The target is a helix-turn-helix domain protein, or possibly one domain of it, and the binder is a 66-residue minibinder.

Target sequence: MKRNQDENINKKHVGRRISTIRKRNFLTLIEFAEKVGASKSSVSDWEKGFRLPPEAALIKIAIMGNTSVDKLLYGDDINEIEELYKSLIKLPKKELIDLMIRVKEEKNVSKY

Starting binder sequence: PSLEEKIEFYKEEHISFMKDFKEEAKENEDRPLIHKFIIRLGNLFNKWMKEYIKELEEELKEEEAQ

The predicted pose of the binder on its target:
Amino acid sequence: MKRNQDENINKKHVGRRISTIRKRNFLTLIEFAEKVGASKSSVSDWEKGFRLPPEAALIKIAIMGNTSVDKLLYGDDINEIEELYKSLIKLPKKELIDLMIRVKEEKNVSKY
Amino acid sequence: PSLEEKIEFYKEEHISFMKDFKEEAKENEDRPLIHKFIIRLGNLFNKWMKEYIKELEEELKEEEAQ
């Protein structure tokens, strides 16, 4: 999996997820750095979104957060969204348009 | 329904959906894969809706010319 140059990764959002995990474990930057095998300055850079953690650190952070590396990098919507988009662009234009109108109507009925 | 009624229906839906796409993109700014998907789908939908409405308008012109 491509990590550092994947344009689908928002480094600031990854940093916020890391910061959330650290704070939920009641850890300072120094304490967190020790647990994940990094420096305080590296953890600070990750949380600010300046760069991504290396794979080894991502794994440790994911375990700490009871989550996965992919959810840290991409949030909750891994790969399924790209496959859905690929499928949708293969539809004839009228079929995509009418499908979306029908879905919107079904969602509005569910609200009541 | 007449072609004129179909054209008005799709024009109204076009405006409504583009508003919905903007709102959904804003609500999902913190989820980069979903945000990107909403933007890409919205752009595709906008392009295809414009093309389909144009096709209906040309069909109407052909009916009026006969």
């Amino acid at each position: 999996m491509k990590r550092n140059q994947d344009e689908n990764i928002n480094k600031k959002h990854v940093g916020r997820r890391i910061s959330t995990i650290r704070k939920r474990n009641f850890l300072t930057l120094i304490e967190f750095a020790e647990k994940v095998g990094a420096s305080k300055s590296s953890v600070s850079d990750w949380e600010k979104g300046f760069r991504l953690p290396p794979e080894a650190a991502l794994i440790k952070i994911a375990i700490m957060g009871n989550t996965s590396v992919d959810k840290l990098l991409y949030g909750d919507d891994i790969n399924e969204i790209e496959e859905l988009y690929k499928s949708l662009i293969k539809l004839p234009k009228k079929e995509l348009i009418d499908l979306m109108i029908r879905v919107k109507e079904e969602k509005n009925v569910s609200k009541y | 329904p007449s072609l004129e009624e179909k054209i008005e229906f799709y024009k109204e839906e076009h405006i409504s959906f583009m508003k919905d796409f903007k709102e959904e993109a804003k609500e999902n700014e913190d989820r980069p894969l979903i945000h990107k998907f909403i933007i890409r789908l919205g752009n595709l939908f906008n392009k295809w809706m414009k093309e389909y409405i144009k096709e209906l308008e040309e069909e109407l012109k052909e009916e009026e010319a006969q």

All structures and effects on binding are computed rather than measured, and may be mistaken.

The first step pairs the binder mutations Glu29His and Leu44Met, and is predicted to be damaging relative to the starting design, the initial baseline. Binder Glu29 lies in a loop with no lasting hold on the target, whereas Leu44, in the second helix, rests against the target's Ile89 and Leu96. The variant cannot be placed reliably on the target, so its contacts offer no explanation.

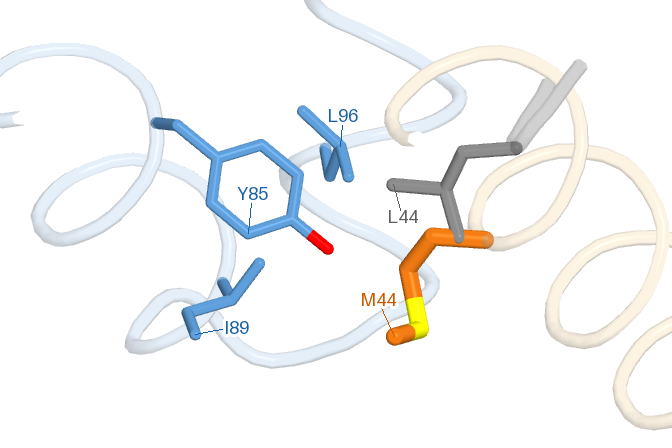
Binder mutation Leu44Met near target Tyr85, Ile89 and Leu96, with the old side chain gray, the new one orange and target residues blue. Each close-up shows one of several predicted models, with close polar atoms joined by dashes; the text goes by what most predictions agree on, which may be fewer bonds.

Phe37Asn with Glu55Val is predicted to be severely damaging. In the baseline's second helix, Phe37 covers the target's Ile81, Leu84 and Tyr85, and Glu55 forms a salt bridge with target Lys93. No dependable binding arrangement emerges for the variant. A small polar amide is a poor substitute for a ring on a hydrophobic patch, and valine cannot pair with lysine, so either mutation could be responsible.

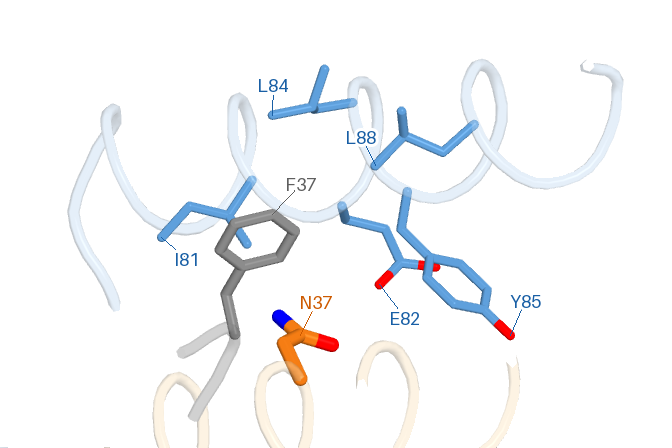
Binder mutation Phe37Asn with target Ile81, Glu82, Leu84, Tyr85 and Leu88.

Combining Arg40Met and Tyr52Glu is also predicted to be damaging. Binder Arg40 pairs with target Glu82 and leans on Tyr85, while binder Tyr52 lies against target Lys94 and Ile97. The variant's placement is uncertain, but the loss of a complementary charge and of a broad aromatic surface are both plausible costs.

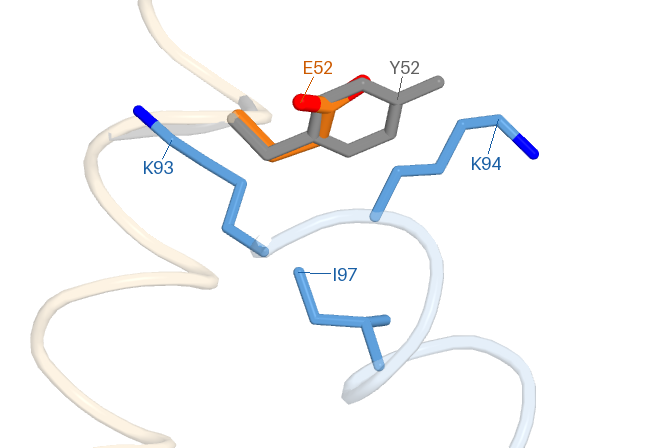
Binder mutation Tyr52Glu, laid onto the baseline pose, with target Lys93, Lys94 and Ile97.

The next step, Lys36Arg with Met49Ala, is predicted to be damaging. Binder Lys36 only grazes target Asn8, whereas binder Met49 contacts target Ile97. Arginine preserves the charge and alanine removes most of a hydrophobic side chain, making the latter the larger chemical change. The model again fails to settle on a pose, however, and neither mutation can be singled out.

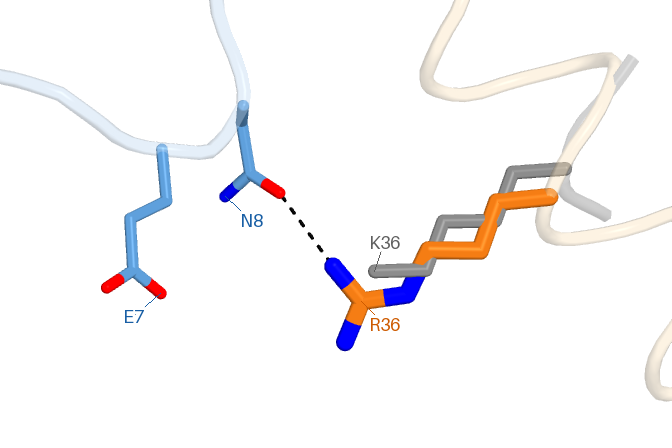
Binder mutation Lys36Arg with target Glu7 and Asn8.

Leu44His alone is predicted to be tolerated, with essentially no change, and the baseline is retained. The histidine keeps leucine's contact with target Ile89 but not the one with Leu96. Elsewhere, binder Glu13 trades its contact with target Ile101 for a salt bridge to Lys104. Position 44 thus appears able to accept a more polar ring.

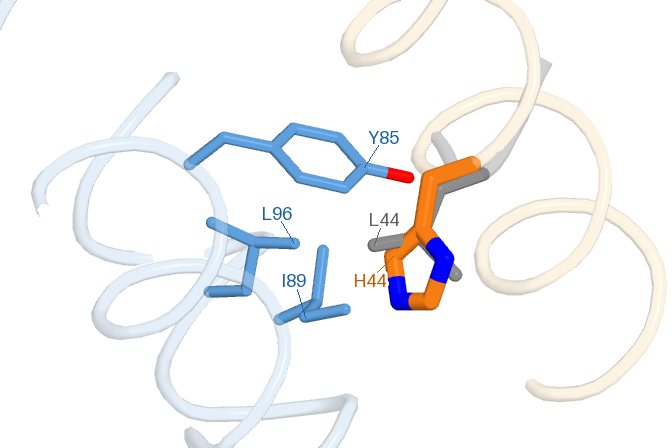
Binder mutation Leu44His with target Tyr85, Ile89 and Leu96.

Asp20Phe together with Lys36Arg is predicted to be advantageous, and both enter the baseline. In the binder's first helix, Asp20 gives up its salt bridge with target Lys104, and the phenylalanine lies along Lys104 and Lys107, whose long hydrocarbon stems can accommodate a ring. Binder Glu13 and Glu24 gain salt bridges to Lys104 and Lys107 respectively, so the lysine charges still find partners. Binder Leu44 loses contact with target Leu96, and Arg36 makes no persistent contact. The visible gains cluster around position 20, although the two mutations are not separated here.

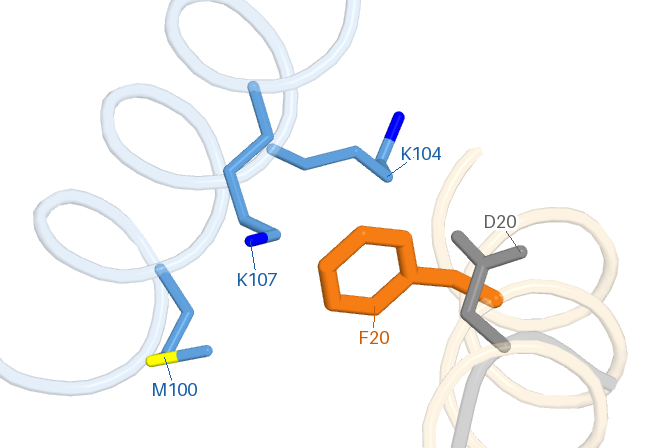
Binder mutation Asp20Phe with target Met100, Lys104 and Lys107.

Phe45Ile is predicted to be advantageous and is carried forward. In the baseline, this second-helix phenylalanine touches the target's Leu96, Ile97 and Met100; isoleucine keeps Leu96 and Met100. Binder Asp30 gains a hydrogen bond to target Thr20 and binder Glu51 settles against target Lys93, although binder Leu44 leaves target Ile89 and binder Glu13 approaches the like-charged target Glu105. These mixed changes do not fully explain the gain, but a smaller hydrophobic side chain may let the helix sit more comfortably.

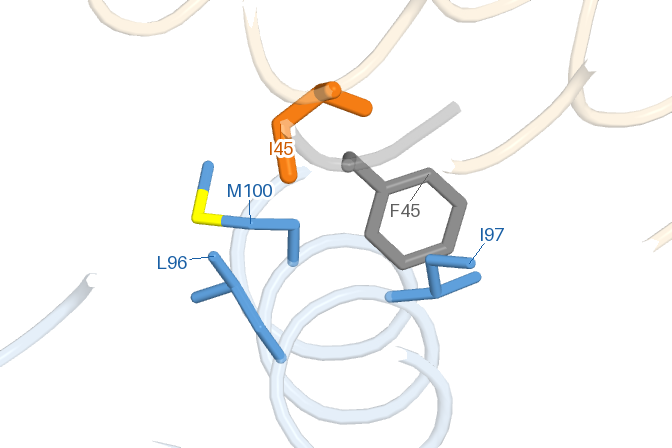
Binder mutation Phe45Ile with target Leu96, Ile97 and Met100.

When Phe9Tyr is combined with Leu44His, the pair is predicted to be tolerated, bringing no appreciable change, and is not adopted. Either ring at binder position 9 touches target Ile101. Binder Leu44, by now only brushing the target's Tyr85, Ile89 and Leu96, gives way to a histidine that contacts Ile89, while binder Trp48 loses that same partner. The exchange may roughly cancel out.

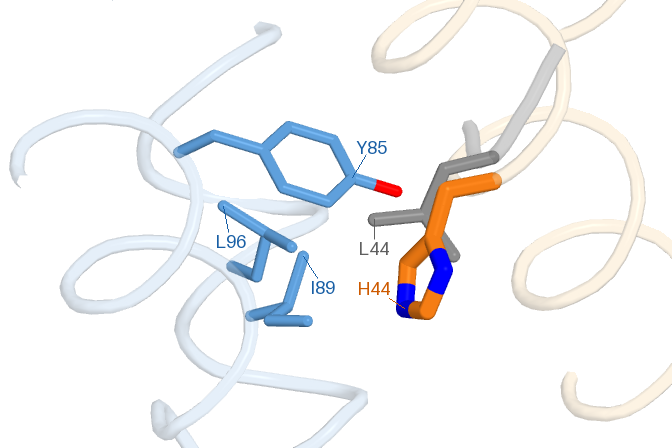
Binder mutation Leu44His in the updated baseline, with target Tyr85, Ile89 and Leu96.

Tyr52Gly is predicted to be severely damaging. The tyrosine lies against target Lys94 and Ile97, and glycine has no side chain to take its place. In the other helix, binder Tyr10 also loses its contact with target Ile97 and its hydrogen bond to Asp98. Tyr52 therefore seems to brace this end of the interface, and glycine's flexibility may additionally weaken the helix.

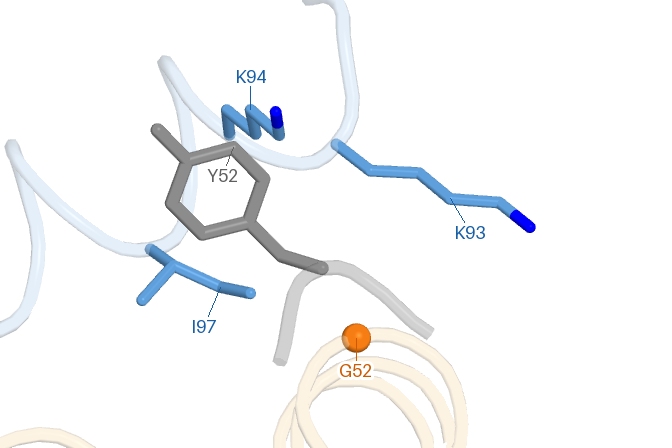
Binder mutation Tyr52Gly with target Lys93, Lys94 and Ile97.

Adding a hydroxyl through Phe17Tyr is predicted to be damaging. Binder Phe17, in the first helix, meets the target's Met100, Ile101 and Lys104, but tyrosine misses Ile101. Binder Phe9 also loses target Ile101 and binder Asp30 its hydrogen bond to target Thr20, though binder Trp48 gains target Ile97. The longer, more polar ring probably fits this largely hydrophobic site less well.

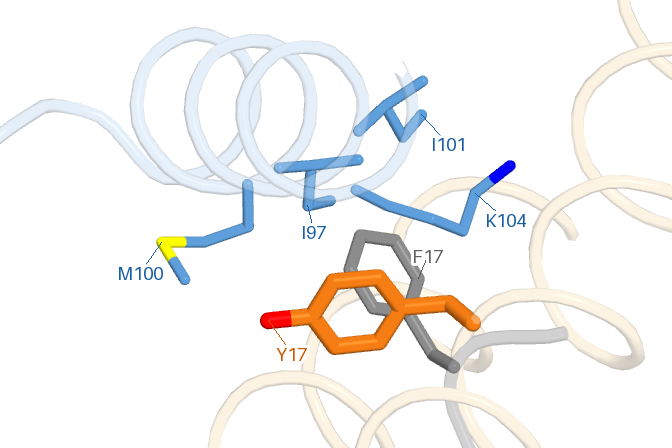
Binder mutation Phe17Tyr with target Ile97, Met100, Ile101 and Lys104.

Phe17Leu with Leu44His is predicted to be advantageous, and the pair joins the baseline. Binder Leu17 retains the target's Met100, Ile101 and Lys104 with less bulk, and His44 contacts target Ile89. Binder Leu41 shifts from target Met100 to Tyr85, and binder Asp30 releases target Thr20. The earlier neutrality of Leu44His hints that a compact, nonpolar residue suits position 17, but Phe17Leu is not tested alone and the gain belongs to the pair.

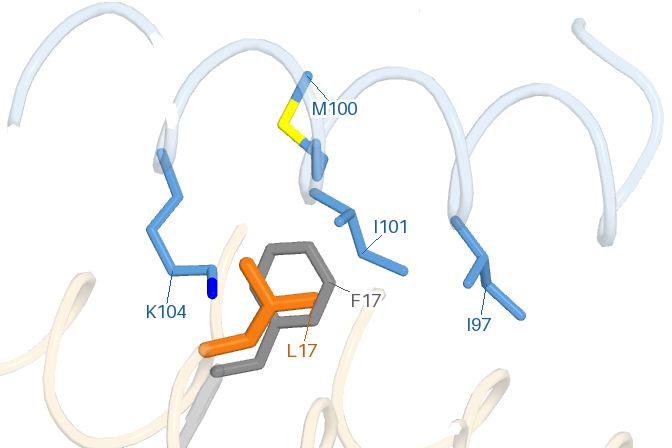
Binder mutation Phe17Leu with target Ile97, Met100, Ile101 and Lys104.

For Phe21Tyr with Glu51Tyr, the predicted effect is severely damaging. Binder position 21 still touches target Met100, but Tyr51 abandons both the packing and the salt bridge that glutamate makes with target Lys93. Binder Glu55 loses its bridge to that lysine too, and binder Leu41 parts from target Tyr85. The loss of charge pairing is a plausible cause, though a hydroxyl beside the methionine may also contribute.

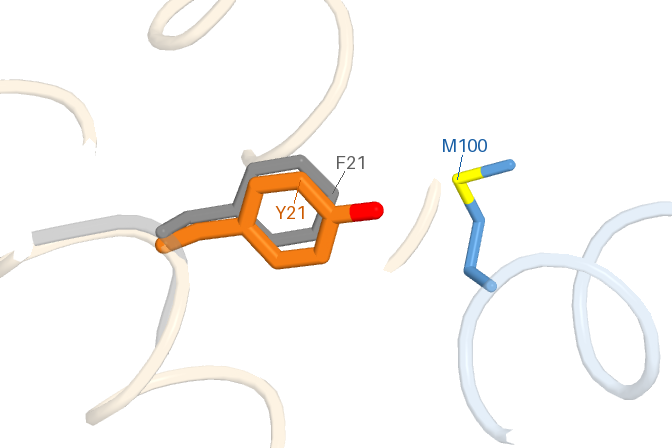
Binder mutation Phe21Tyr with target Met100.

Tyr10Phe with Leu41Gln is likewise predicted to be severely damaging, and yields no trustworthy pose. In the baseline, binder Tyr10 lies against target Ile97 and Ile101 and hydrogen-bonds to Asp98, while binder Leu41 contacts target Tyr85 and Leu88. Phenylalanine lacks the hydroxyl for that bond, and glutamine brings a polar group to a hydrophobic surface. Their shares of the loss remain unresolved.

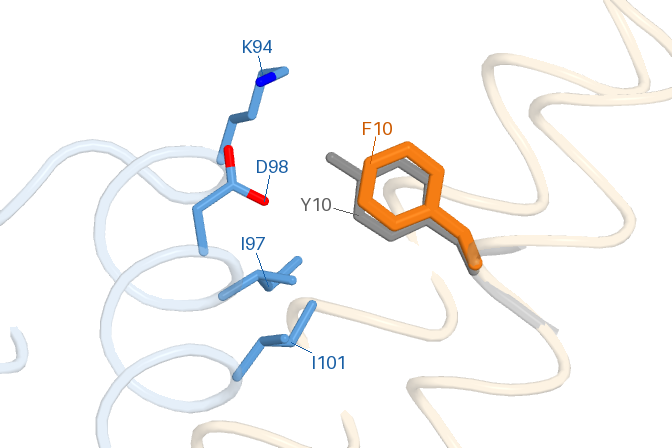
Binder mutation Tyr10Phe, laid onto the baseline pose, with target Lys94, Ile97, Asp98 and Ile101.

Pro32Gly, near the start of the binder's second helix, is predicted to be damaging. The proline has no regular partner on the target, whereas the glycine backbone hydrogen-bonds to target Asp6, and neighbouring binder residues 30, 31 and 33 form new polar contacts with target Glu7 and Asn8. In exchange, binder Arg31 and Leu33 lose target Asp76, and binder Ile34 loses target Ile81. Proline's rigidity may hold this region in a more useful position.

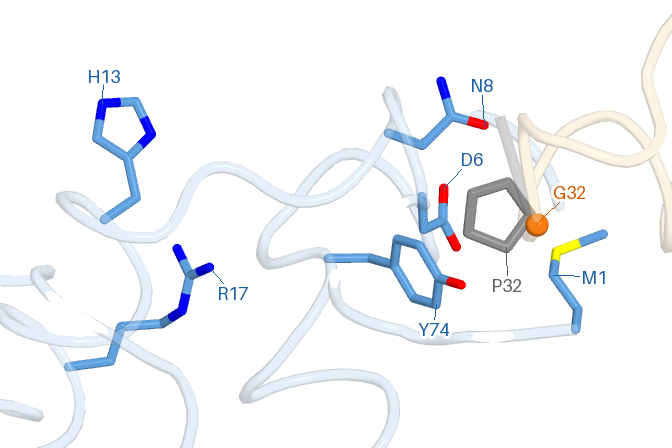
Binder mutation Pro32Gly with target residues including Asp6, Asn8, His13 and Tyr74.

The step combining Phe20Asp and Trp48Tyr is predicted to be damaging. Restored at binder position 20, aspartate touches target Lys104 without reaching Lys107 or recovering its salt bridge. Binder Tyr48 keeps tryptophan's contacts with target Lys93 and Leu96 but exchanges Ile89 for Ile97. Binder Phe21 and Glu24 also lose their packing against target Met100 and Lys107, respectively. The result is consistent with both sites preferring large rings, without establishing this for either.

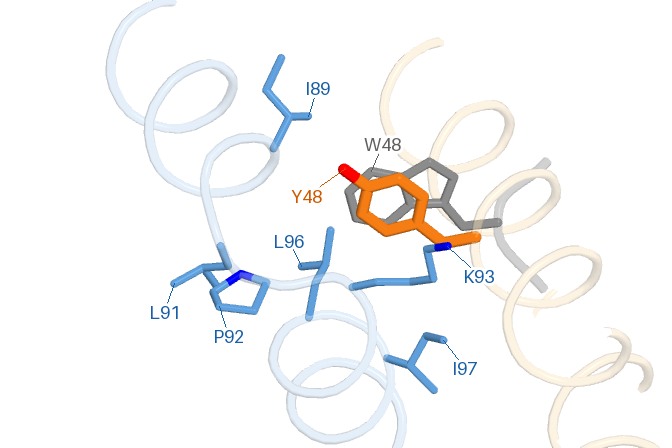
Binder mutation Trp48Tyr with target residues including Ile89, Lys93, Leu96 and Ile97.

Ser16Val with Met49Asp is predicted to be severely damaging. Binder Ser16 hydrogen-bonds to target Lys104, which valine cannot do with its side chain, and binder Asp49 swaps methionine's contact with target Ile97 for a salt bridge to Lys93. The whole binder shifts: its Glu13 also pairs with target Lys93, and its Tyr10 loses target Ile97, Asp98 and Ile101. The new salt bridges apparently cannot compensate for the disrupted fit.

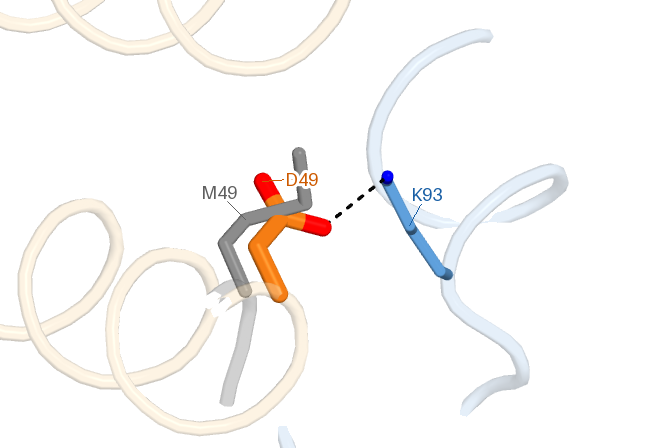
Binder mutation Met49Asp with target Lys93, the old binder laid onto the new pose.

The charge reversal Glu55Arg is predicted to be damaging. The binder's salt bridge from this position to target Lys93 disappears, and the arginine finds no stable partner. Binder Glu51 stops lying against that lysine, and binder Leu41 moves from target Tyr85 and Leu88 to Met100. Despite new hydrogen bonds from binder Tyr10 to target Lys94 and binder His44 to target Tyr85, the outcome suggests that Lys93 is best met by an acidic residue here.

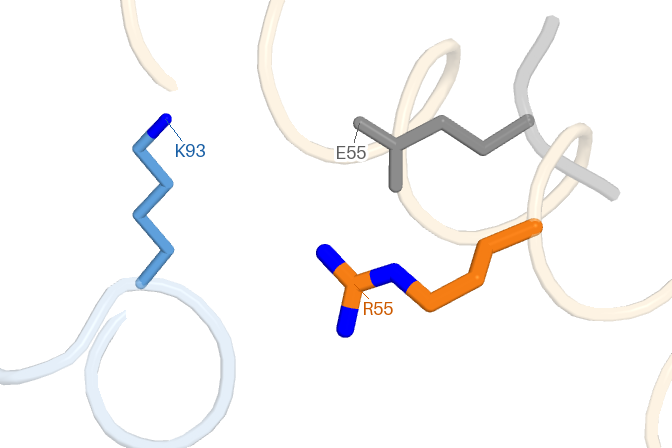
Binder mutation Glu55Arg with target Lys93.

Arg40Ala with Leu41Phe is predicted to be severely damaging. Binder Ala40 cannot form arginine's salt bridge with target Glu82 and scarcely reaches Tyr85. Binder Phe41 adds target Leu96 and Met100 to leucine's partners, but the binder's Glu24, Leu33 and Phe37 lose packing against the target's Lys107, Asp76 and Leu84, respectively. The missing charge, crowding by the larger ring, or both may be at fault.

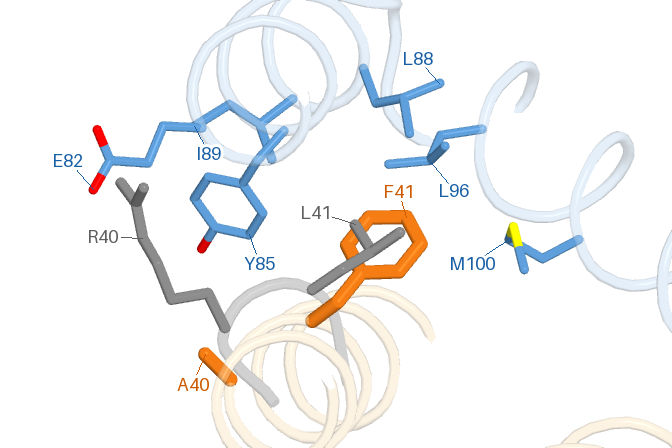
Binder mutations Arg40Ala and Leu41Phe with target Glu82, Tyr85, Leu88, Ile89, Leu96 and Met100.

The best design overall carries Phe17Leu, Asp20Phe, Lys36Arg, Leu44His and Phe45Ile. It is predicted to be strongly advantageous relative to the start, and its interface is modelled with confidence.

Final binder sequence: PSLEEKIEFYKEEHISLMKFFKEEAKENEDRPLIHRFIIRLGNHINKWMKEYIKELEEELKEEEAQ

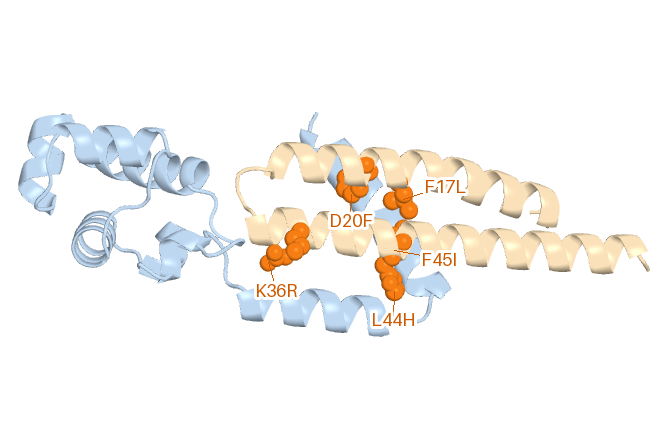
The whole final complex, with the target pale blue, the binder pale orange and the side chains that differ from the start as orange spheres.

The predictions favor a binder whose two helices cover the target's hydrophobic surface from Ile81 to Ile101. In the best design, binder Phe37 and Leu41 meet the patch around target Tyr85 and Leu88, while binder Leu17, Phe21, Ile45, Trp48 and Met49 cover target Leu96, Ile97, Met100 and Ile101. Fit appears to matter more than size: isoleucine is preferred to phenylalanine at binder position 45, and position 17 accepts leucine but disfavors tyrosine. Binder position 44 tolerates histidine, and the tyrosine at 52 has especially direct support.

Around this core, the predictions favor complementary polar groups: binder Glu51 and Glu55 for target Lys93, binder Arg40 for target Glu82, and binder Tyr10 for target Asp98. Target Lys104 and Lys107 seem well served by a ring at binder position 20, with Glu13, Ser16 and Glu24 nearby. Many of these preferences rest on paired mutations and remain tentative. The changes to avoid in the binder are glycine at 32 or 52, a positive charge at 55 and, less certainly, polar residues at 37, 41 or 49, even when they offer new hydrogen bonds or salt bridges.